# Mutating a minibinder against endonuclease YncB

The starting design is an 80-residue, three-helix minibinder set against endonuclease YncB, a thermonuclease-family protein from Cytophagales. All structures and binding effects described here are computed, and none is measured.

Target sequence: MKKLNLSLLIFFAAIPVLANDDITGKVTTVIDGNTVEILGDDNEKHKVILTGIDCPELTQAFGENAKRHLEKMMLNKKVVVKFKGKDMWGNRLAIVLIKGETDPRIDLLKEGLAWTSERNPDPELENLRIRAQEKRKGLWKEPTPTPPWTYRREQTMMEAKSS

Starting design: ELTLEEMRERFKENAEELVEAAAGDPDPLEYLIEPVDEMEEFFKELEEALPDDEEIREFARAMRRDLRYLRRILERIRRR

Predicted starting complex, target first:
Amino acid sequence: MKKLNLSLLIFFAAIPVLANDDITGKVTTVIDGNTVEILGDDNEKHKVILTGIDCPELTQAFGENAKRHLEKMMLNKKVVVKFKGKDMWGNRLAIVLIKGETDPRIDLLKEGLAWTSERNPDPELENLRIRAQEKRKGLWKEPTPTPPWTYRREQTMMEAKSS
Amino acid sequence: ELTLEEMRERFKENAEELVEAAAGDPDPLEYLIEPVDEMEEFFKELEEALPDDEEIREFARAMRRDLRYLRRILERIRRR
């Protein structure tokens, strides 16, 4: 049976279908610049994707930089998780606030370590991305940076051909 | 990682949830239809890129059928 990497098939459909209660907990793992695991105060593990941004994949230029930056901000920190919805594959999307106050998406965008959503970007987040691009921060130093959604599509095609 | 069959099953389960939510509270469905159209286009491209891989081609065709069906349901809800 052939297998494909589900994370490469994200199509940024942030669907506001379900709003769970906010949780509090501690970030125990940073999987990549977009994805963290949180041990909730309920003693349950929660894997969440940071909504509204798209960081380079780990195999993509600046992917490891984005992960390391997020680790410096969030690893072992207490957070409030505000669930916002699910994508078409059931992955949970959230706003995660460090100590209930600090949104790591802001610094990721300011440092040129994230894109905003391909469709219907949050205007406030998009302004941060544009300013980072004007200042040639991080990935915006590259002459033609590949968006993560393009990179994922190309990687999925390559994975399928090699299977 | 998931097998192709597991991916299809996961998609179908979440699609059923989305239809139920949309039918109960059909607030703006445009956000659902555009991603569905994009997924359909992606699987068309996948099928075309791998003419000799029957397993991938069968998967892509099945996903495209499911997406077209979902699109028709969402369109019906939107028109109410």

The binder's N-terminus and third helix meet the target's N-terminal segment, while binder M7, F11, M39 and M63 gather around target W89. On the binder's second helix, F42 lies against target L9, R153, T156 and M157, and E38 forms salt bridges with target R119 and R153. Each design is built on the best so far, called the baseline, and mutations always name binder residues.

Design 1. The predicted consequence of F42Y is weakened binding. Tyrosine adds a hydroxyl to the ring that lay among target L9, R153, T156 and M157, and the variant has no reliable placement. The site may lack room or a partner for that polar group.

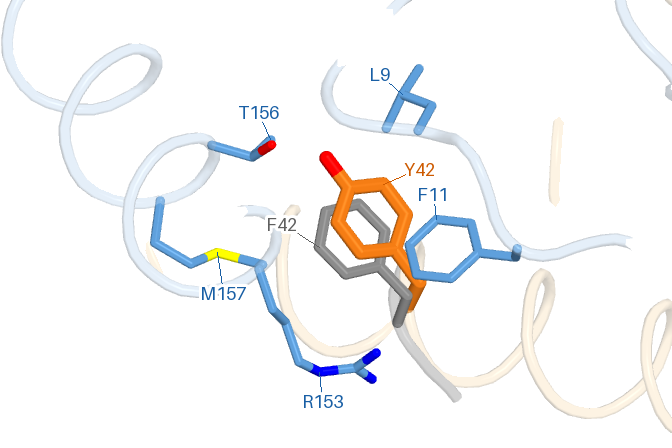
F42Y beside target L9, F11, R153, T156 and M157, with the old side chain gray, the new one orange and target residues blue. Throughout, dashed lines are the polar contacts of just the one model drawn; the text goes by what most predictions agree on, which may be fewer bonds.

Design 2. L2K+T3S+L4F+A49E is a predicted loss for binding. Binder T3 originally touches target M1 and K3, and binder L4 rests against target K2 and L4. The new arrangement is uncertain. Adding lysine near the target's lysines may be unfavorable, but no mutation can be blamed individually.

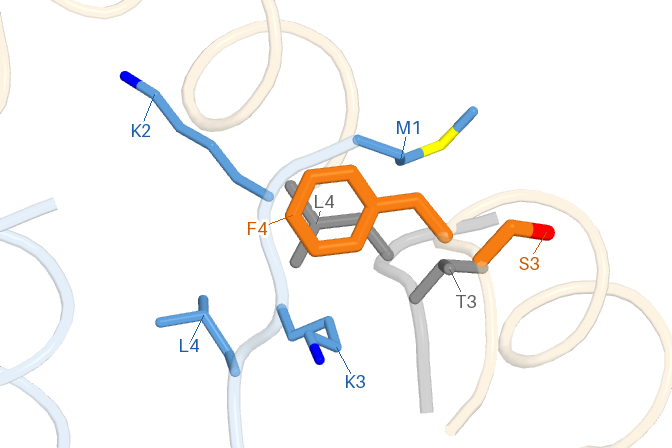
L4F and T3S beside target M1, K2, K3 and L4.

Design 3. The E1L+I56V+F59H+L70V variant shows far poorer predicted binding. In the baseline, binder E1 touches target K3 and binder I56 meets target K2 and A160, while the other two residues hardly engage. Smaller or more polar side chains could disturb the third helix's packing, though no dependable model confirms this.

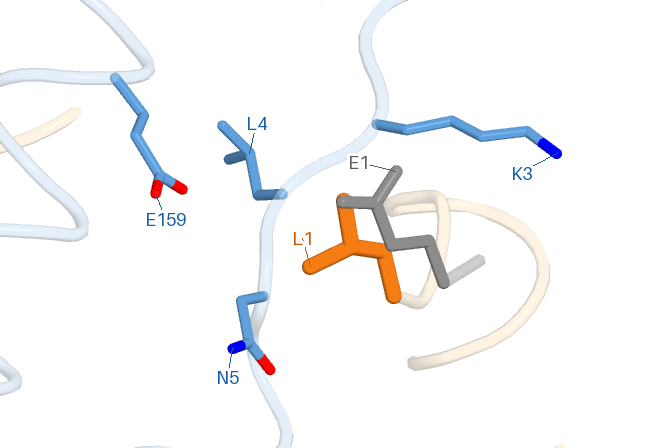
E1L beside target K3, L4, N5 and E159.

Design 4. Given T3F+R10L+E34D+E38T, the variant is expected to fall far short of the baseline in binding. Threonine cannot reproduce the salt bridges from binder E38 to target R119 and R153. That loss plausibly contributes, but the mutations come together and the new contacts are unresolved.

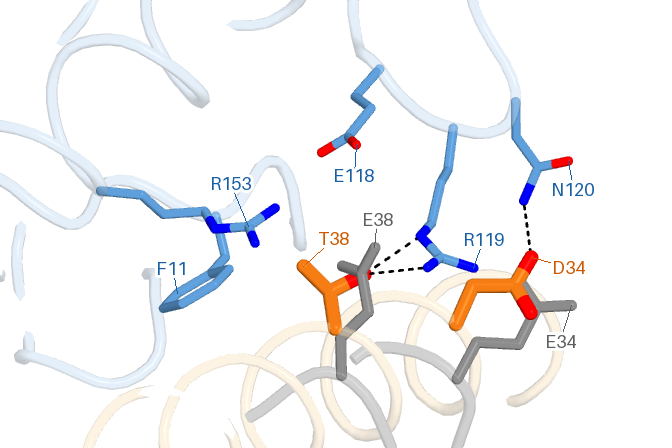
E38T and E34D beside target E118, R119, N120 and R153.

Design 5. In the F42A variant, predicted recognition of the target is far poorer. Alanine removes the ring that spanned target L9 and the helix bearing target R153, T156 and M157, and no convincing fit remains. This single mutation suggests that the ring anchors the interface.

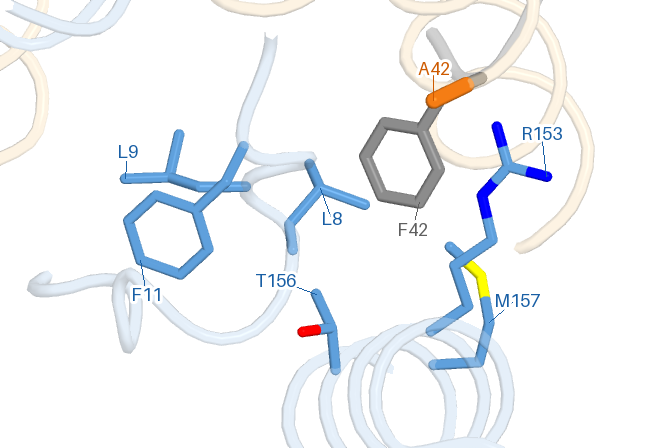
F42A beside target L9, F11, R153, T156 and M157.

Design 6. With P35L+E38K+E45Y+L50V present, the binder's hold is predicted to loosen greatly. Lysine puts a positive charge where glutamate paired with target R119 and R153, so repulsion is a likely factor. Packing by binder P35 on target A13, and by binder L50 on target A160 and K161, may also suffer, but the variant cannot be placed with confidence.

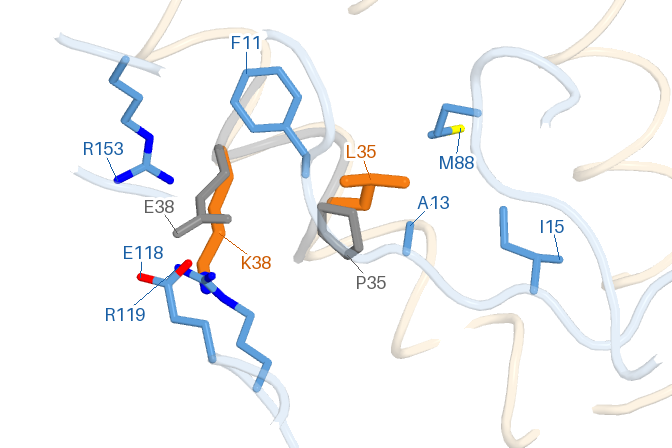
P35L and E38K, laid onto the baseline's pose, beside target A13, R119 and R153.

Design 7. The predicted consequence of E38D is roughly preserved binding. The shorter aspartate keeps the salt bridge to target R119 and loses the one to target R153, which therefore seems dispensable. The baseline stays as it is.

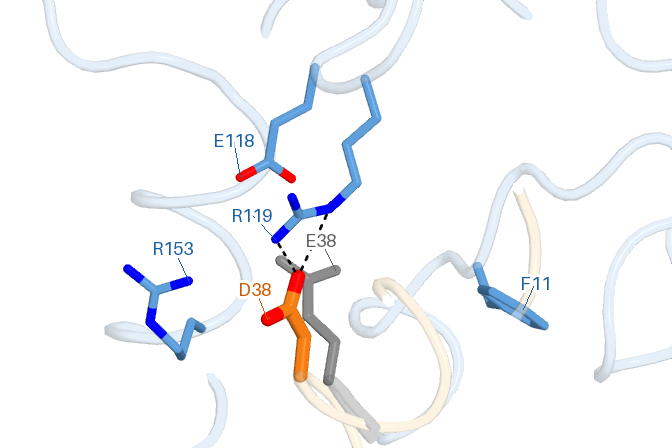
E38D beside target F11, E118, R119 and R153.

Design 8. E45P is a large predicted loss for binding. Binder E45 only grazes target M157, so that contact hardly explains the result, and the variant's own contacts are unclear. Proline lacks a backbone amide hydrogen and probably distorts the helix carrying binder F42.

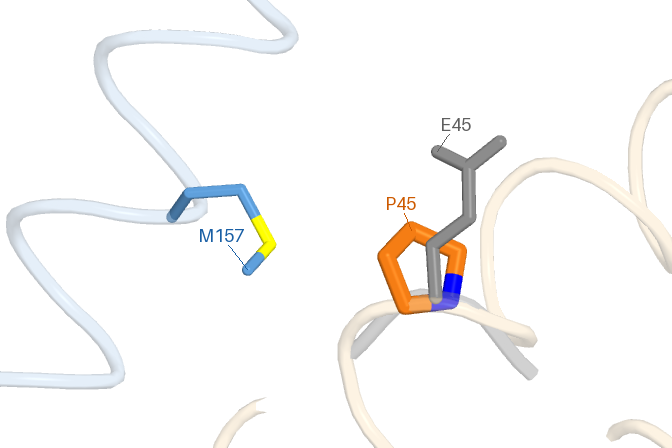
E45P beside target M157.

Design 9. The R10V+F42E+D53E+F59A variant shows far poorer predicted binding. A carboxylate replaces the ring beside target L9 and M157, and the acid paired with target K2 grows longer. No trustworthy complex emerges. Losing the ring fits the earlier results at binder position 42, although the other mutations may contribute.

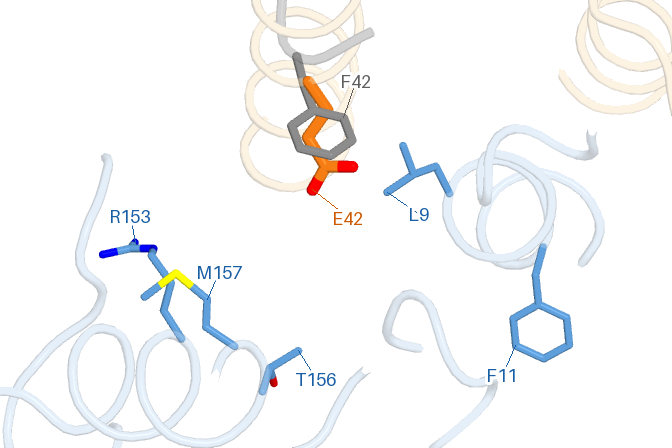
F42E beside target L9, F11, R153, T156 and M157.

Design 10. Given M7T, the variant is expected to roughly equal the baseline in binding. Threonine, on the first helix, touches target L6 and W89 as methionine does, suggesting that a long side chain is unnecessary here. The mutation is not carried forward.

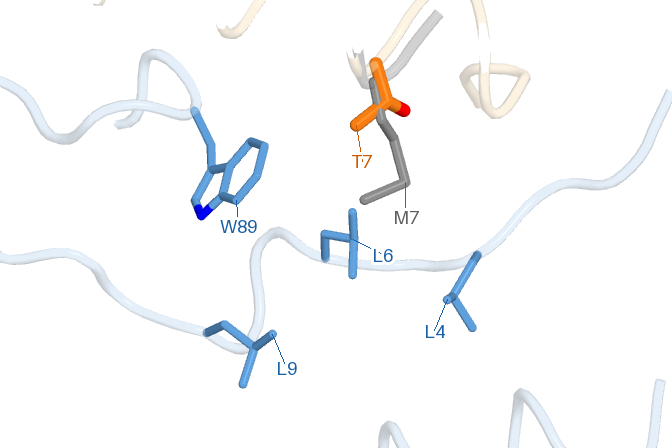
M7T beside target L4, L6, L9 and W89.

Design 11. In the M7I+E34V+E38D+L46M variant, predicted recognition of the target is better. Binder I7 keeps target L6 and W89 and adds target L4 and L9, a nonpolar cluster suited to its branched hydrocarbon. Binder V34 rests on target R119, which glutamate only brushed. Binder D38 retains the salt bridge to that arginine, and binder M46 still meets target M157. Fuller packing may explain the gain, though no mutation earns sole credit. All four enter the baseline.

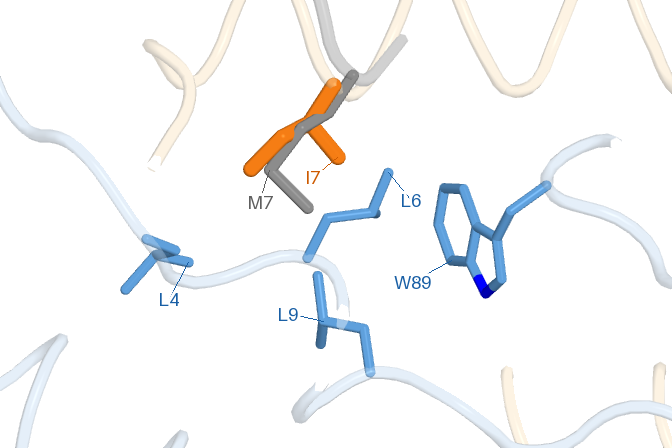
M7I beside target L4, L6, L9 and W89.

Design 12. With A49R present, the binder's hold is predicted to tighten. Alanine, at the end of the second helix, scarcely reaches target M157. Arginine lies against that methionine and forms a salt bridge with target E154, so both its length and its charge appear useful. This design becomes the baseline.

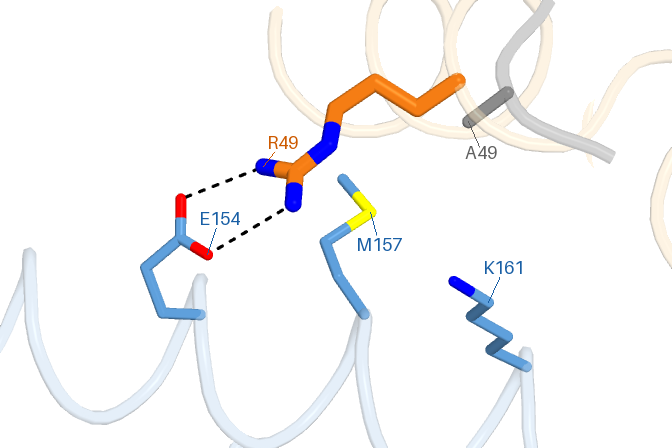
A49R beside target E154, M157 and K161.

Design 13. The predicted consequence of P35T is greatly weakened binding. Proline sits against target A13, whereas the threonine variant finds no well-defined position. Proline may help shape the second helix in this background, but the contacts alone do not explain so large a drop.

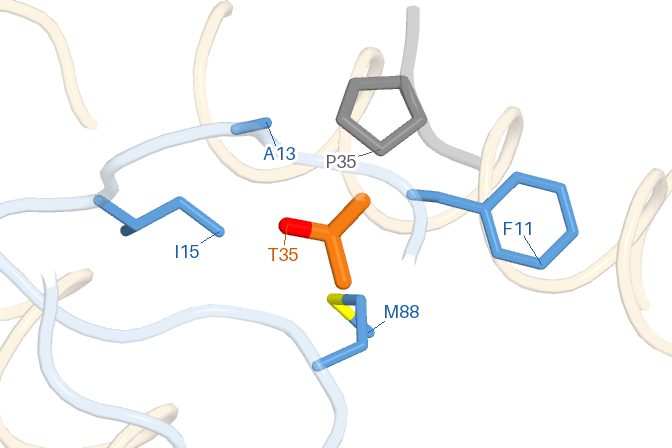
P35T, laid onto the baseline's pose, beside target F11, A13, I15 and M88.

Design 14. F11Q+F42P+E55A+F59N is a large predicted loss for binding. It removes the ring of binder F11 from target M88 and W89, swaps the ring of binder F42 for a proline within the helix, and trims binder E55 beside target M1 and K2. Lost packing and helix distortion are both plausible, though the resulting geometry is uncertain.

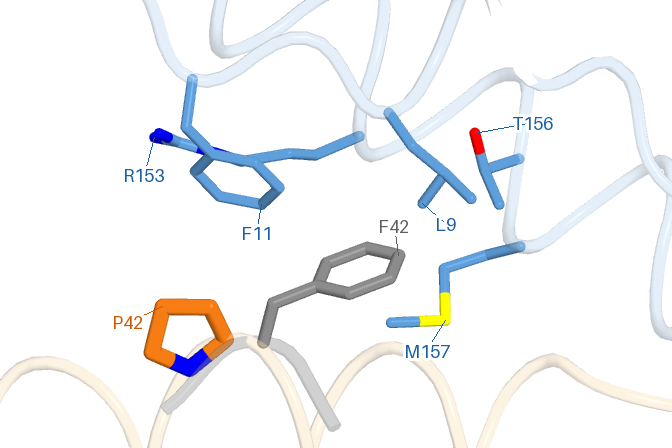
F42P, laid onto the baseline's pose, beside target L9, F11, R153, T156 and M157.

Design 15. The P28A+Y31E+V34A+P35T variant shows better predicted binding. Where tyrosine only skimmed target A14, binder E31 touches target I15 and forms a salt bridge with target R119. Binder T35 keeps the contact with target A13 and hydrogen-bonds to the same arginine, which binder A34 still touches. Binder A28 remains peripheral. Since P35T alone fares badly, its companions apparently change what the position accepts, perhaps by reshaping the helix or positioning the arginine. All four mutations are kept.

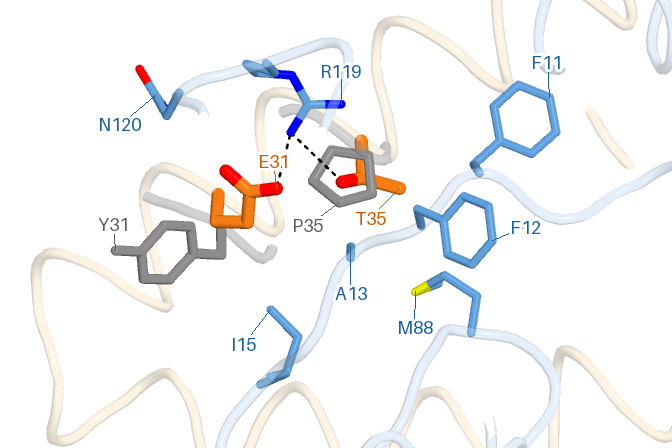
Y31E and P35T beside target A13, I15, R119 and N120.

Design 15 is the best overall and is predicted to bind far better than the start, with a confidently modelled interface. It carries M7I+P28A+Y31E+E34A+P35T+E38D+L46M+A49R.

Final design: ELTLEEIRERFKENAEELVEAAAGDPDALEELIATVDDMEEFFKEMEERLPDDEEIREFARAMRRDLRYLRRILERIRRR

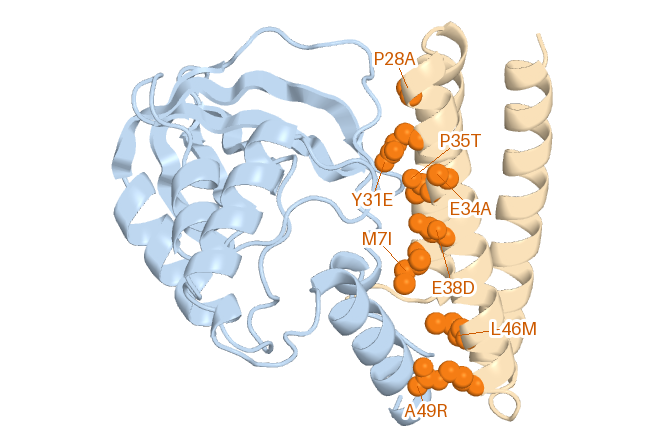
The whole final complex, with the target pale blue, the binder pale orange and side chains that differ from the start as orange spheres.

Against this target, the predictions favor nonpolar packing bordered by complementary charges. Binder position 42 prefers phenylalanine to every replacement tried. Binder I7, F11 and M39 supply hydrophobic surface around target W89, although position 7 also tolerates threonine. Arginine at binder position 49 suits target E154 and M157, while acids at binder positions 31 and 38 suit target R119, joined by threonine at position 35 only alongside its companion mutations. The predictions discourage new prolines at or near binder F42 and, less certainly because the mutations come in groups, removing the acid at position 38 or stripping hydrophobic bulk from the third helix.